# A helical minibinder against a phage tail terminator

An arginine projects from one of the strands that form the binding site on this target, a tail terminator from an unclassified Caudoviricetes phage. Around it the strands present a mixture of small nonpolar, polar and aromatic side chains, and a loop borders the site.

Target sequence: MAPRLKLQELLETILGSSEVYFQPGAQVTMDYPAIVYNVDGLDTEWADNLAYKQDVEYQVVVIHRDPDNEVWREVGRLPKSSLQRTQVVGNLNHYYFNISF

Starting minibinder, 71 residues: NPPYSEENRISLMLSAAEHLPGFEDLYLRGSEADRFRFVERLAREHGLSVERAREVMAEYAANYLRAARRQ

In silico complex, binder last:
Amino acid sequence: MAPRLKLQELLETILGSSEVYFQPGAQVTMDYPAIVYNVDGLDTEWADNLAYKQDVEYQVVVIHRDPDNEVWREVGRLPKSSLQRTQVVGNLNHYYFNISF
Amino acid sequence: NPPYSEENRISLMLSAAEHLPGFEDLYLRGSEADRFRFVERLAREHGLSVERAREVMAEYAANYLRAARRQ
């Protein structure tokens, strides 16, 4: 299974729903809570020319009405996950993470 | 047409803005005219008024820059 699809499943499990959107278009209708994620970079590691590892950097945005939700904390506990910033618009809290996967 | 609430359109915009061509060189570092054109494009793509997109993007960019300075 492709690495992105593994991340998709992981985020759906954390969110508890299928409202996880990879690079959606402007016309998508979301229900909340939701997660939106986009590719943000690619890291390649080389070890002794015999093996290498590639991680994709994703921006992962958790969007939730409840300020006391556990979803952003669970996303923050993922390996190589870092909360970068937050923004509130209306009654929706947005939590921006960088995740190497 | 009713399925696309303003909340939804804003959340989609906020999830994509920094990945759009021109965010850094036109919106953050560009002239007022460059910034205006960038915001017009975002508003059009997301079905928002230019005024609303400008307001939301100003806060978005402030948060983005503040986070960048902490790193």
């Amino acid at each position: 299974m492709a690495p992105r699809l593994k991340l998709q499943e992981l985020l759906e499990t954390i969110l508890g729903s299928s409202e996880v959107y990879f690079q959606p278009g402007a016309q998508v209708t979301m229900d909340y809570p939701a997660i939106v994620y986009n590719v943000d970079g690619l890291d390649t590691e080389w070890a002794d020319n015999l093996a290498y590892k590639q991680d994709v950097e994703y921006q992962v945005v958790v969007i939730h009405r409840d300020p006391d939700n556990e979803v952003w904390r669970e996303v923050g506990r993922l390996p190589k996950s870092s909360l970068q910033r937050t923004q509130v618009v209306g009654n929706l809290n947005h939590y921006y993470f960088n995740i190497s996967f | 047409n009713p399925p696309y609430s303003e909340e939804n359109r804003i959340s989609l915009m906020l999830s994509a803005a920094e990945h759009l061509p021109g965010f850094e060189d036109l919106y953050l570092r560009g002239s007022e005219a460059d910034r205006f054109r960038f915001v017009e494009r975002l508003a059009r793509e997301h079905g928002l008024s230019v005024e609303r997109a400008r307001e939301v993007m100003a806060e978005y960019a402030a948060n983005y820059l503040r986070a960048a300075r902490r790193q």

Binder helix 1 lies across the strands and against the target loop running from P24 to Y32. Helix 4 meets the strand that carries the arginine, R85. All structures and binding outcomes here are computational estimates, with no measurement behind them. Each design is compared with the best one so far, called the reference, and its edits carry forward only if it replaces that reference.

## Helix 1 and its flanking contacts

The first design combines Y to L at position 4, S to A at position 15 and Y to L at position 64, and it comes out behind in the prediction. In the reference, binder Y4 rests on target Q27 and T29, S15 on target V36, and Y64 on target R85. The edited binder cannot be placed reliably, so the loss cannot be traced to any one site.

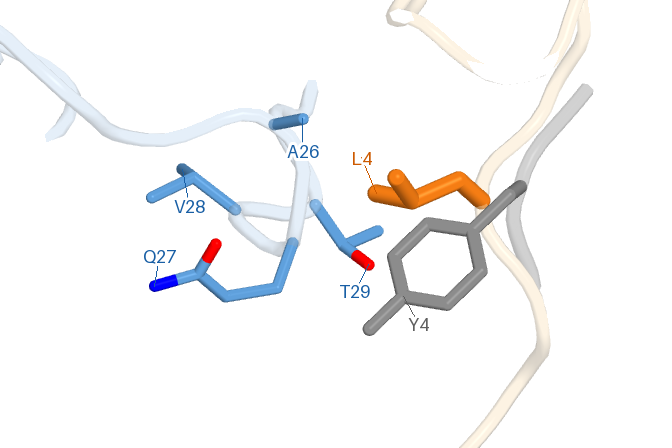
Y to L at position 4, with the old side chain gray, the new one orange and target A26, Q27, V28 and T29 blue. Here and below, any dashes link polar atoms that lie close in one sampled model; the text goes by what most predictions agree on, which may be fewer bonds.

Editing L to H at position 12, L to F at position 14 and E to L at position 18 is expected to hurt greatly. Binder L12 nestles among target P24, A26, V28 and M30, L14 lies against target Q87 and H94, and E18 forms a salt bridge with target R85. No dependable complex emerges. A polar ring in a nonpolar patch and the removal of the acid are both plausible causes.

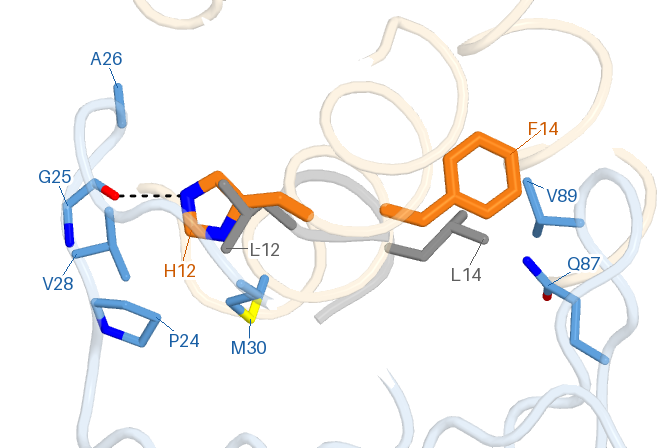
L to H at position 12 and L to F at position 14, with target P24, A26, V28, M30, Q87 and V89.

On its own, Y to T at position 64 falls far behind in the prediction. The tyrosine, on helix 4, lies against target R85. Threonine is probably too short to offer the arginine a comparable surface, although its actual placement is uncertain.

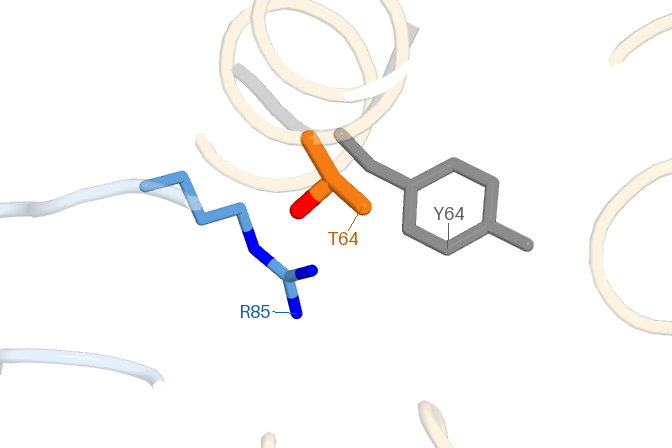
Y to T at position 64 beside target R85, with the variant overlaid on the reference pose.

S to N at position 11 is expected to hurt. This helix 1 serine fits against target Y32 and hydrogen-bonds to target H94. Asparagine can also form hydrogen bonds, but it gives no trustworthy pose, which suggests that the space suits a smaller polar group.

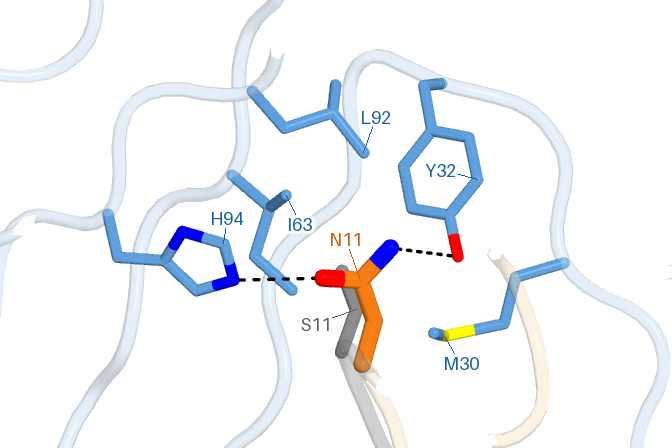
S to N at position 11 among target M30, Y32, I63, L92 and H94.

With S to T at position 15, the design comes out far ahead in the prediction and becomes the reference. Threonine keeps the contact with target V36 and the hydrogen bond from its own backbone to target N38, and it also reaches target V61. Its extra methyl group appears to fill space beside the valines. On helix 4, binder Y60 gains packing against target R85, and N63 gains a hydrogen bond to it.

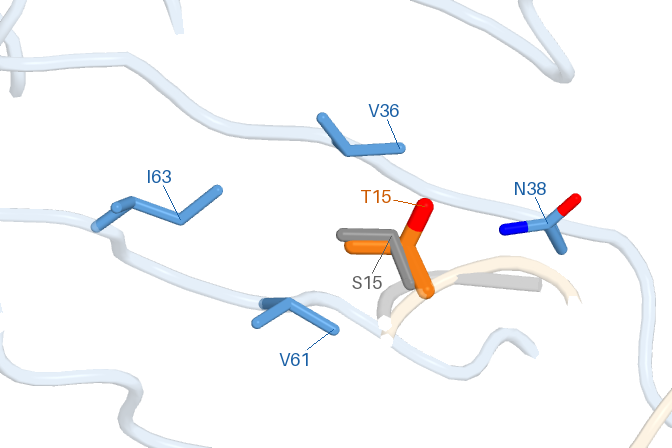
S to T at position 15, facing target V36, N38, V61 and I63.

## Polar contacts and neighbouring packing

Together, N to M at position 1, N to D at position 8 and Y to F at position 60 are expected to hurt severely. Binder N1 has no stable partner, N8 hydrogen-bonds to target Y32 and the backbone of V28 and M30, and Y60 hydrogen-bonds to target R85. Aspartate lacks the amide donor and phenylalanine the hydroxyl, but the new binding mode is unresolved and neither edit is isolated.

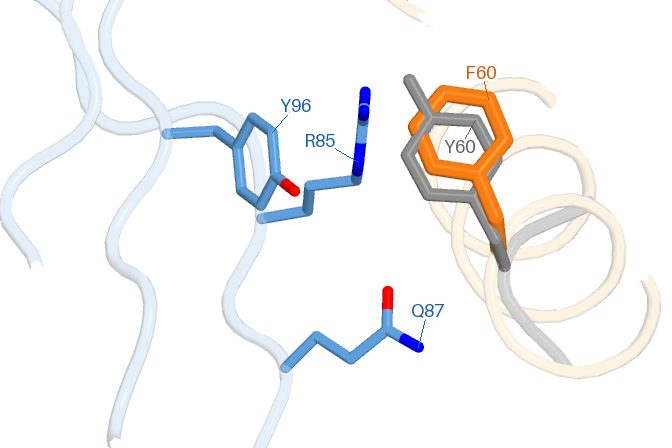
Y to F at position 60, superimposed on the reference pose near target R85, Q87 and Y96.

E to D at position 18 leaves the design behind in the prediction. The shorter acid keeps the salt bridge to target R85 and no longer sits near the like-charged target D40, but it loses the hydrogen bond to target Q59. Binder N63 and A67 also lose contacts with R85, and L14 with target V89. Glutamate's reach seems to matter beyond its charge.

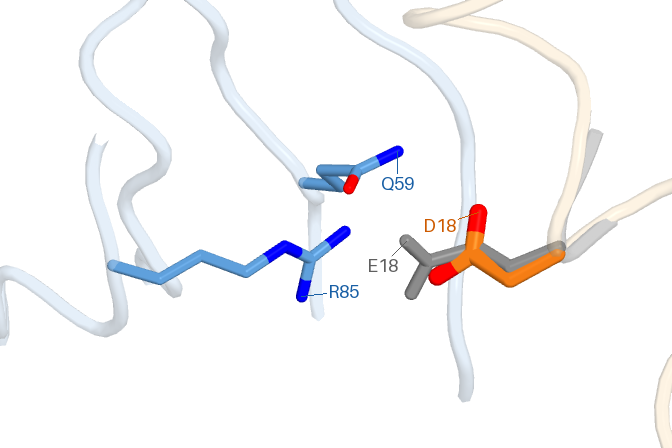
E to D at position 18 with target Q59 and R85.

A design with N to A at position 1, E to Q at position 7 and I to Q at position 10 lands far behind in the prediction. On helix 1, E7 pairs with target R65 and I10 covers target V89. The edits neutralize one and make the other polar, and either could explain why no convincing complex forms.

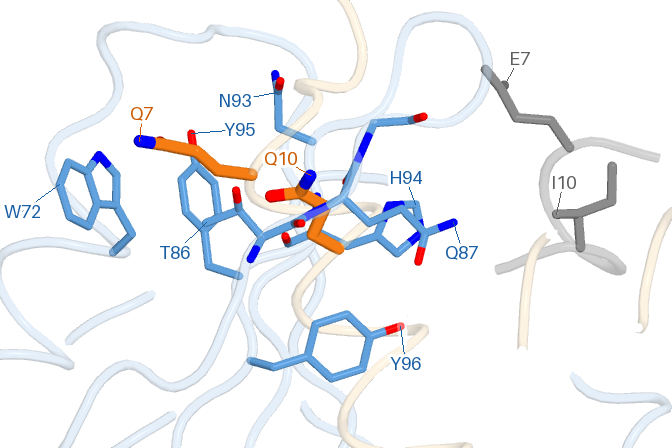
E to Q at position 7 and I to Q at position 10, overlaid on the reference pose, with target residues including Q87, V88, H94 and Y96.

The combination of L to I at position 14, E to S at position 45 and Y to W at position 60 is expected to hurt badly. In the reference, L14 contacts target V89, E45 on helix 3 only grazes target A26 and Q27, and Y60 sits against target R85 and Y96. Tryptophan may be too bulky there, but without a reliable pose this remains conjecture.

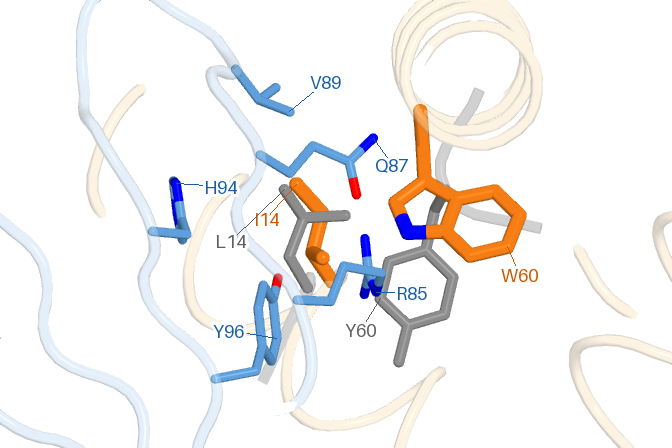
Y to W at position 60 and L to I at position 14, with target R85, Q87, V89, H94 and Y96.

L to A at position 12, E to A at position 59 and A to F at position 67 put the design far behind in the prediction. Binder E59 has only marginal contact, whereas L12 fills the target's nonpolar loop patch and A67 lies against target R85. Emptying the patch or crowding the arginine could be responsible, though the new contacts cannot be determined.

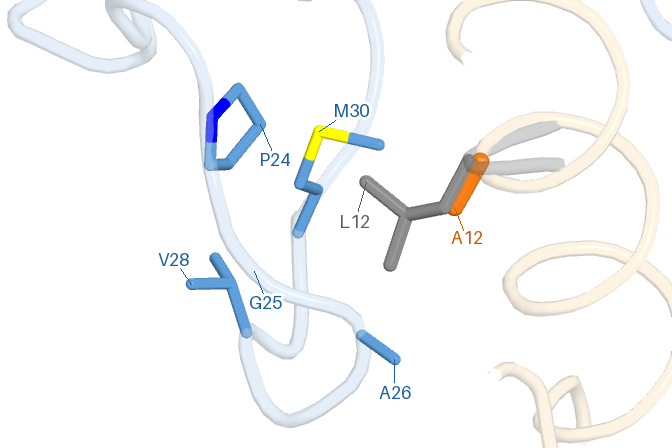
L to A at position 12 against target P24, G25, A26, V28 and M30.

## The N-terminal loop and the salt bridges

Made alone, Y to L at position 4 is expected to help greatly, and it joins T15 in the reference. The tyrosine it replaces touches only target Q27, while leucine lies along Q27, V28 and T29, suggesting a closer fit between the loops. Binder V56 and E59 gain contacts with target Q87, and V56 with target V89, although some others lapse, including the bond from binder N8 to target Y32. The first design contained this same edit, so its setback probably reflects the residues it had at position 15 or 64.

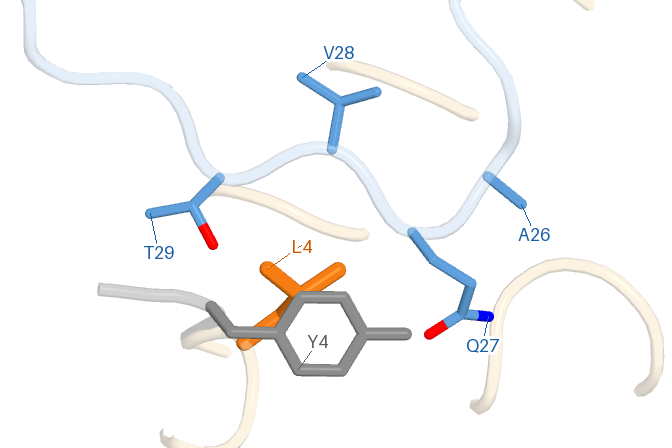
Y to L at position 4 alongside target A26, Q27, V28 and T29.

Next, E to K at position 7, V to A at position 56 and R to K at position 70 come out far behind in the prediction. Binder K7 hydrogen-bonds to target N91 but gives up the R65 salt bridge and the Y32 contact. On helix 4, A56 no longer reaches target V89, and K70 loses the arginine's bond to the target Q84 backbone. Binder L4 also slips from target Q27 and T29. Charge reversal near R65 is a likely contributor.

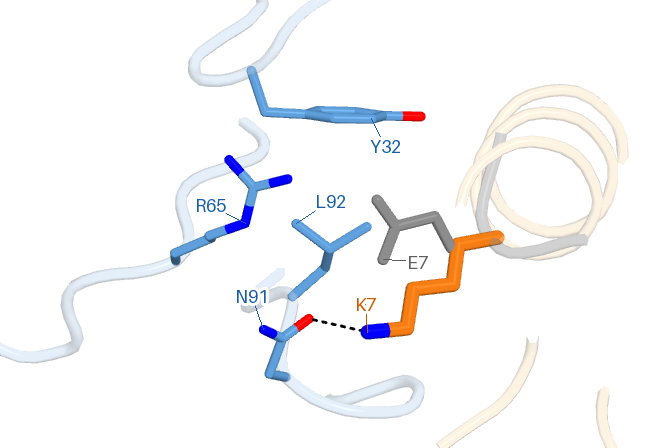
E to K at position 7 among target Y32, R65, N91 and L92.

Repeated on the current reference, E to D at position 18 is expected to hurt greatly. Again the bridge to target R85 survives and the bond to target Q59 disappears. Binder H19 gains a hydrogen bond to target D40, while V56 leaves target V89. The recurrence supports the inference that this acid needs its full length.

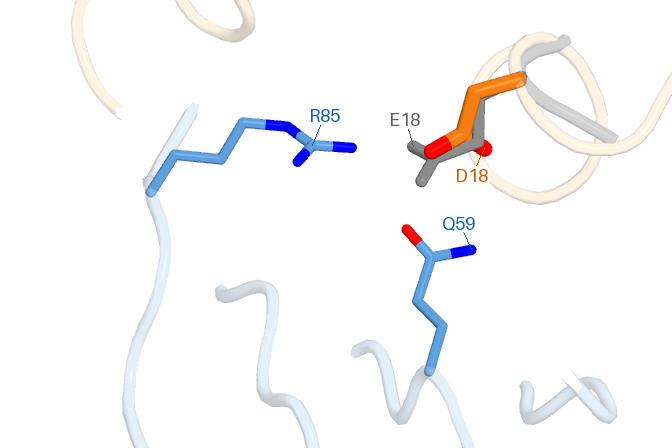
E to D at position 18, shown beside target Q59 and R85.

N to I at position 63 drops the design far behind in the prediction. This helix 4 asparagine hydrogen-bonds to the backbone of target T86. An isoleucine side chain cannot do so, which may be why the binder finds no well-defined placement.

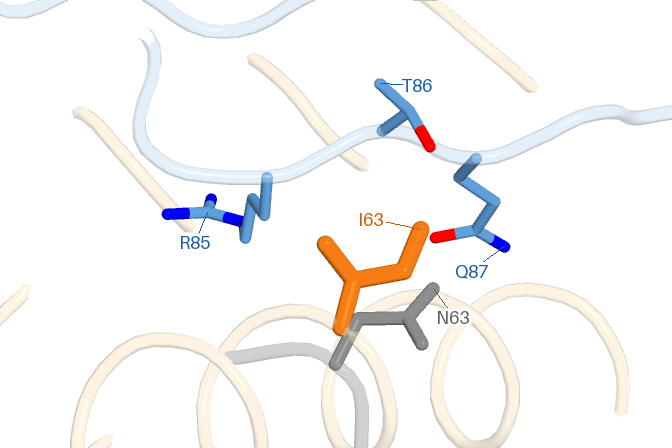
N to I at position 63, laid over the reference pose beside target R85, T86 and Q87.

Shortening E to D at position 7 is expected to hurt. Aspartate still touches target L92, but loses both the packing against target Y32 and the salt bridge to target R65. As at position 18, the same charge on a shorter side chain appears insufficient.

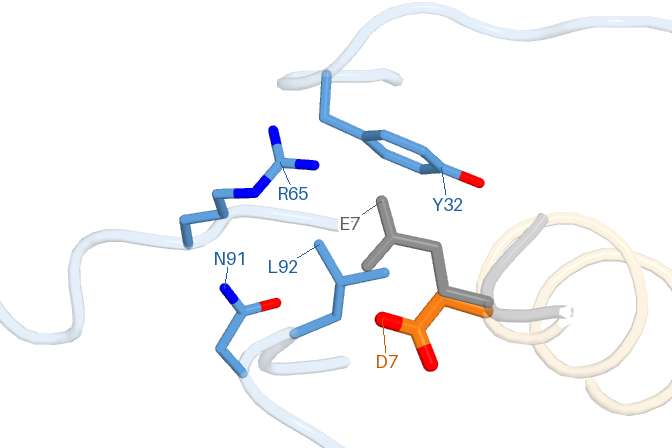
E to D at position 7 with target Y32, R65, N91 and L92.

When L to I at position 4, R to Y at position 9 and E to D at position 18 are combined, the design comes out far behind in the prediction. In the reference, L4 follows target Q27 to T29, and R9 merely brushes Q27. The new arrangement is uncertain, but D18 was costly alone, so little can be concluded about the other edits.

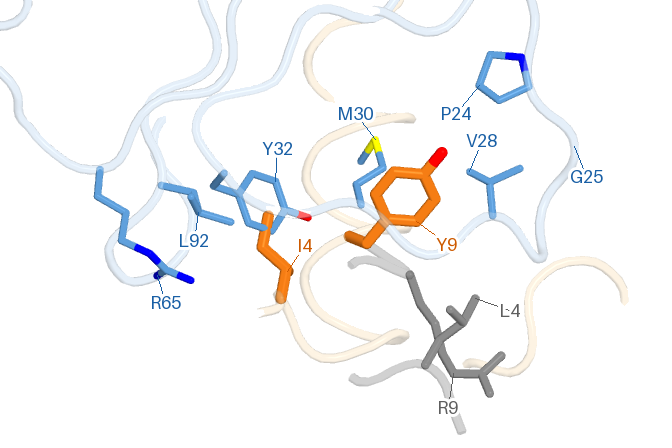
L to I at position 4 and R to Y at position 9, overlaid on the reference pose, with target P24, V28, M30, Y32, R65 and L92.

## The central strands and the rim

L to I at position 14, E to K at position 59 and Y to F at position 60 are together expected to help, and all enter the reference. Binder I14 keeps the contact with target H94 and its backbone bond to target Y96, but leaves target Q87, which K59 only skims. Binder F60 loses its hydrogen bonds to target R85 and Q87 and lies against Q87 and Y96. Binder E18 is also no longer close to target D40, while V56 loses target V89.

Better packing or reduced repulsion could explain the gain, but no single edit can be credited. I14 and F60 each appeared in a discarded design, so their effect seems to depend on the accompanying residues.

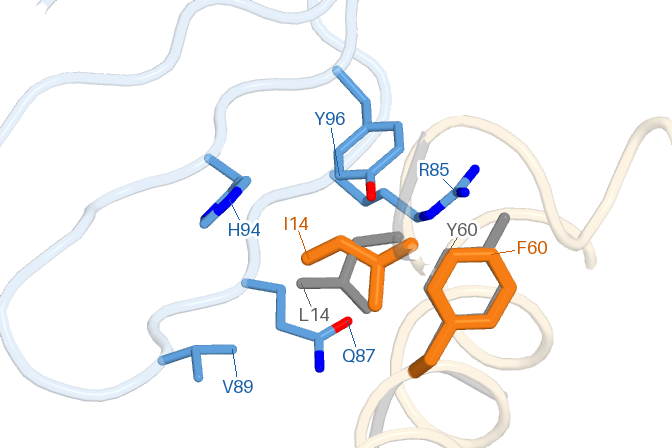
L to I at position 14 and Y to F at position 60, with target R85, Q87, V89, H94 and Y96.

A design carrying E to D at position 7, E to K at position 18 and H to N at position 19 falls far behind in the prediction. It has no credible pose, but D7 was already unfavorable alone, and K18 puts a positive charge where an acid paired with target R85. The smaller N19 may also forfeit the histidine's contacts with target N38, D40 and Q59.

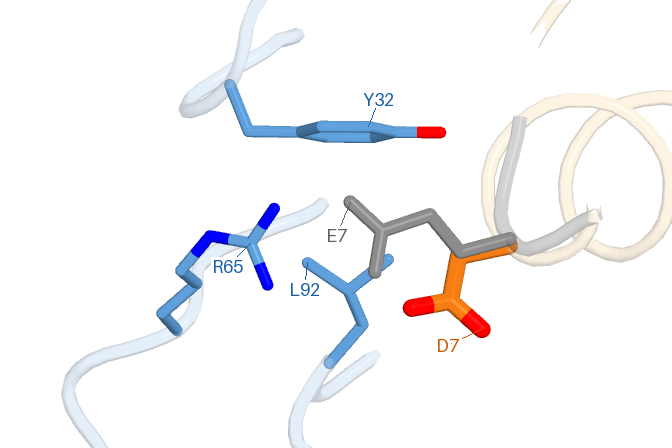
E to D at position 7, superimposed on the reference pose near target Y32, R65 and L92.

H to N at position 46 is expected to hurt. The histidine, on helix 3, rests on target A26, which asparagine scarcely reaches, and the backbone of binder E7 loses its bond to target Y32. Even this peripheral ring seems to provide useful cover.

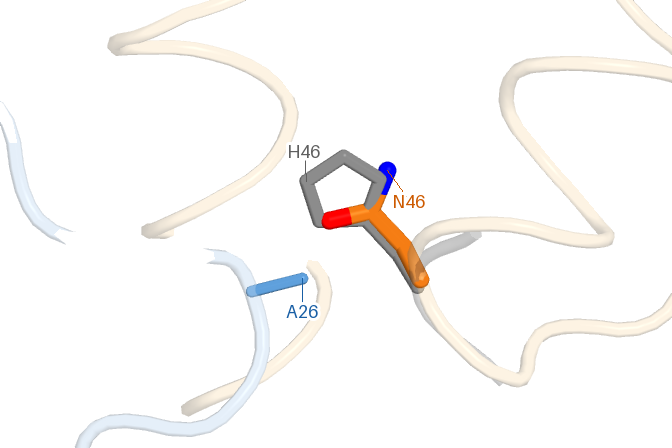
H to N at position 46 next to target A26.

## What the target asks of a binder

The best design overall carries L4, I14, T15, K59 and F60. It comes out far ahead of the starting design in the prediction, with a confidently modelled interface.

Final sequence: NPPLSEENRISLMITAAEHLPGFEDLYLRGSEADRFRFVERLAREHGLSVERAREVMAKFAANYLRAARRQ

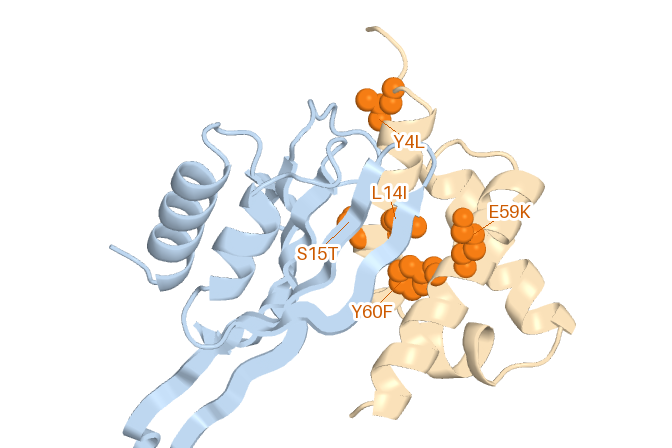
The whole final complex, with the target pale blue, the binder pale orange and the side chains that differ from the start as orange spheres.

The predictions favor closely fitted, moderately sized side chains. The clearest gains come from threonine at binder position 15, against target V36 and V61, and leucine at position 4, along the target's Q27 to T29 loop. Helix 1 also does best with a small serine at position 11 and full-length glutamates at positions 7 and 18, the former reaching target R65 and the latter target Q59 and R85. Binder N8, I10, L12 and H19 complete this face, although they were edited only in combinations.

On helix 4, the predictions favor asparagine at position 63 for the target T86 backbone and tyrosine at position 64 against target R85. Phenylalanine suits position 60 in the company of I14 and K59, and on helix 3 histidine is preferred at position 46. They disfavor shortening either glutamate, enlarging S11 to asparagine, making position 63 nonpolar, or trading the rings at positions 46 and 64 for small polar groups. Reversing either glutamate's charge also appears unfavorable, though that evidence comes only from combined edits.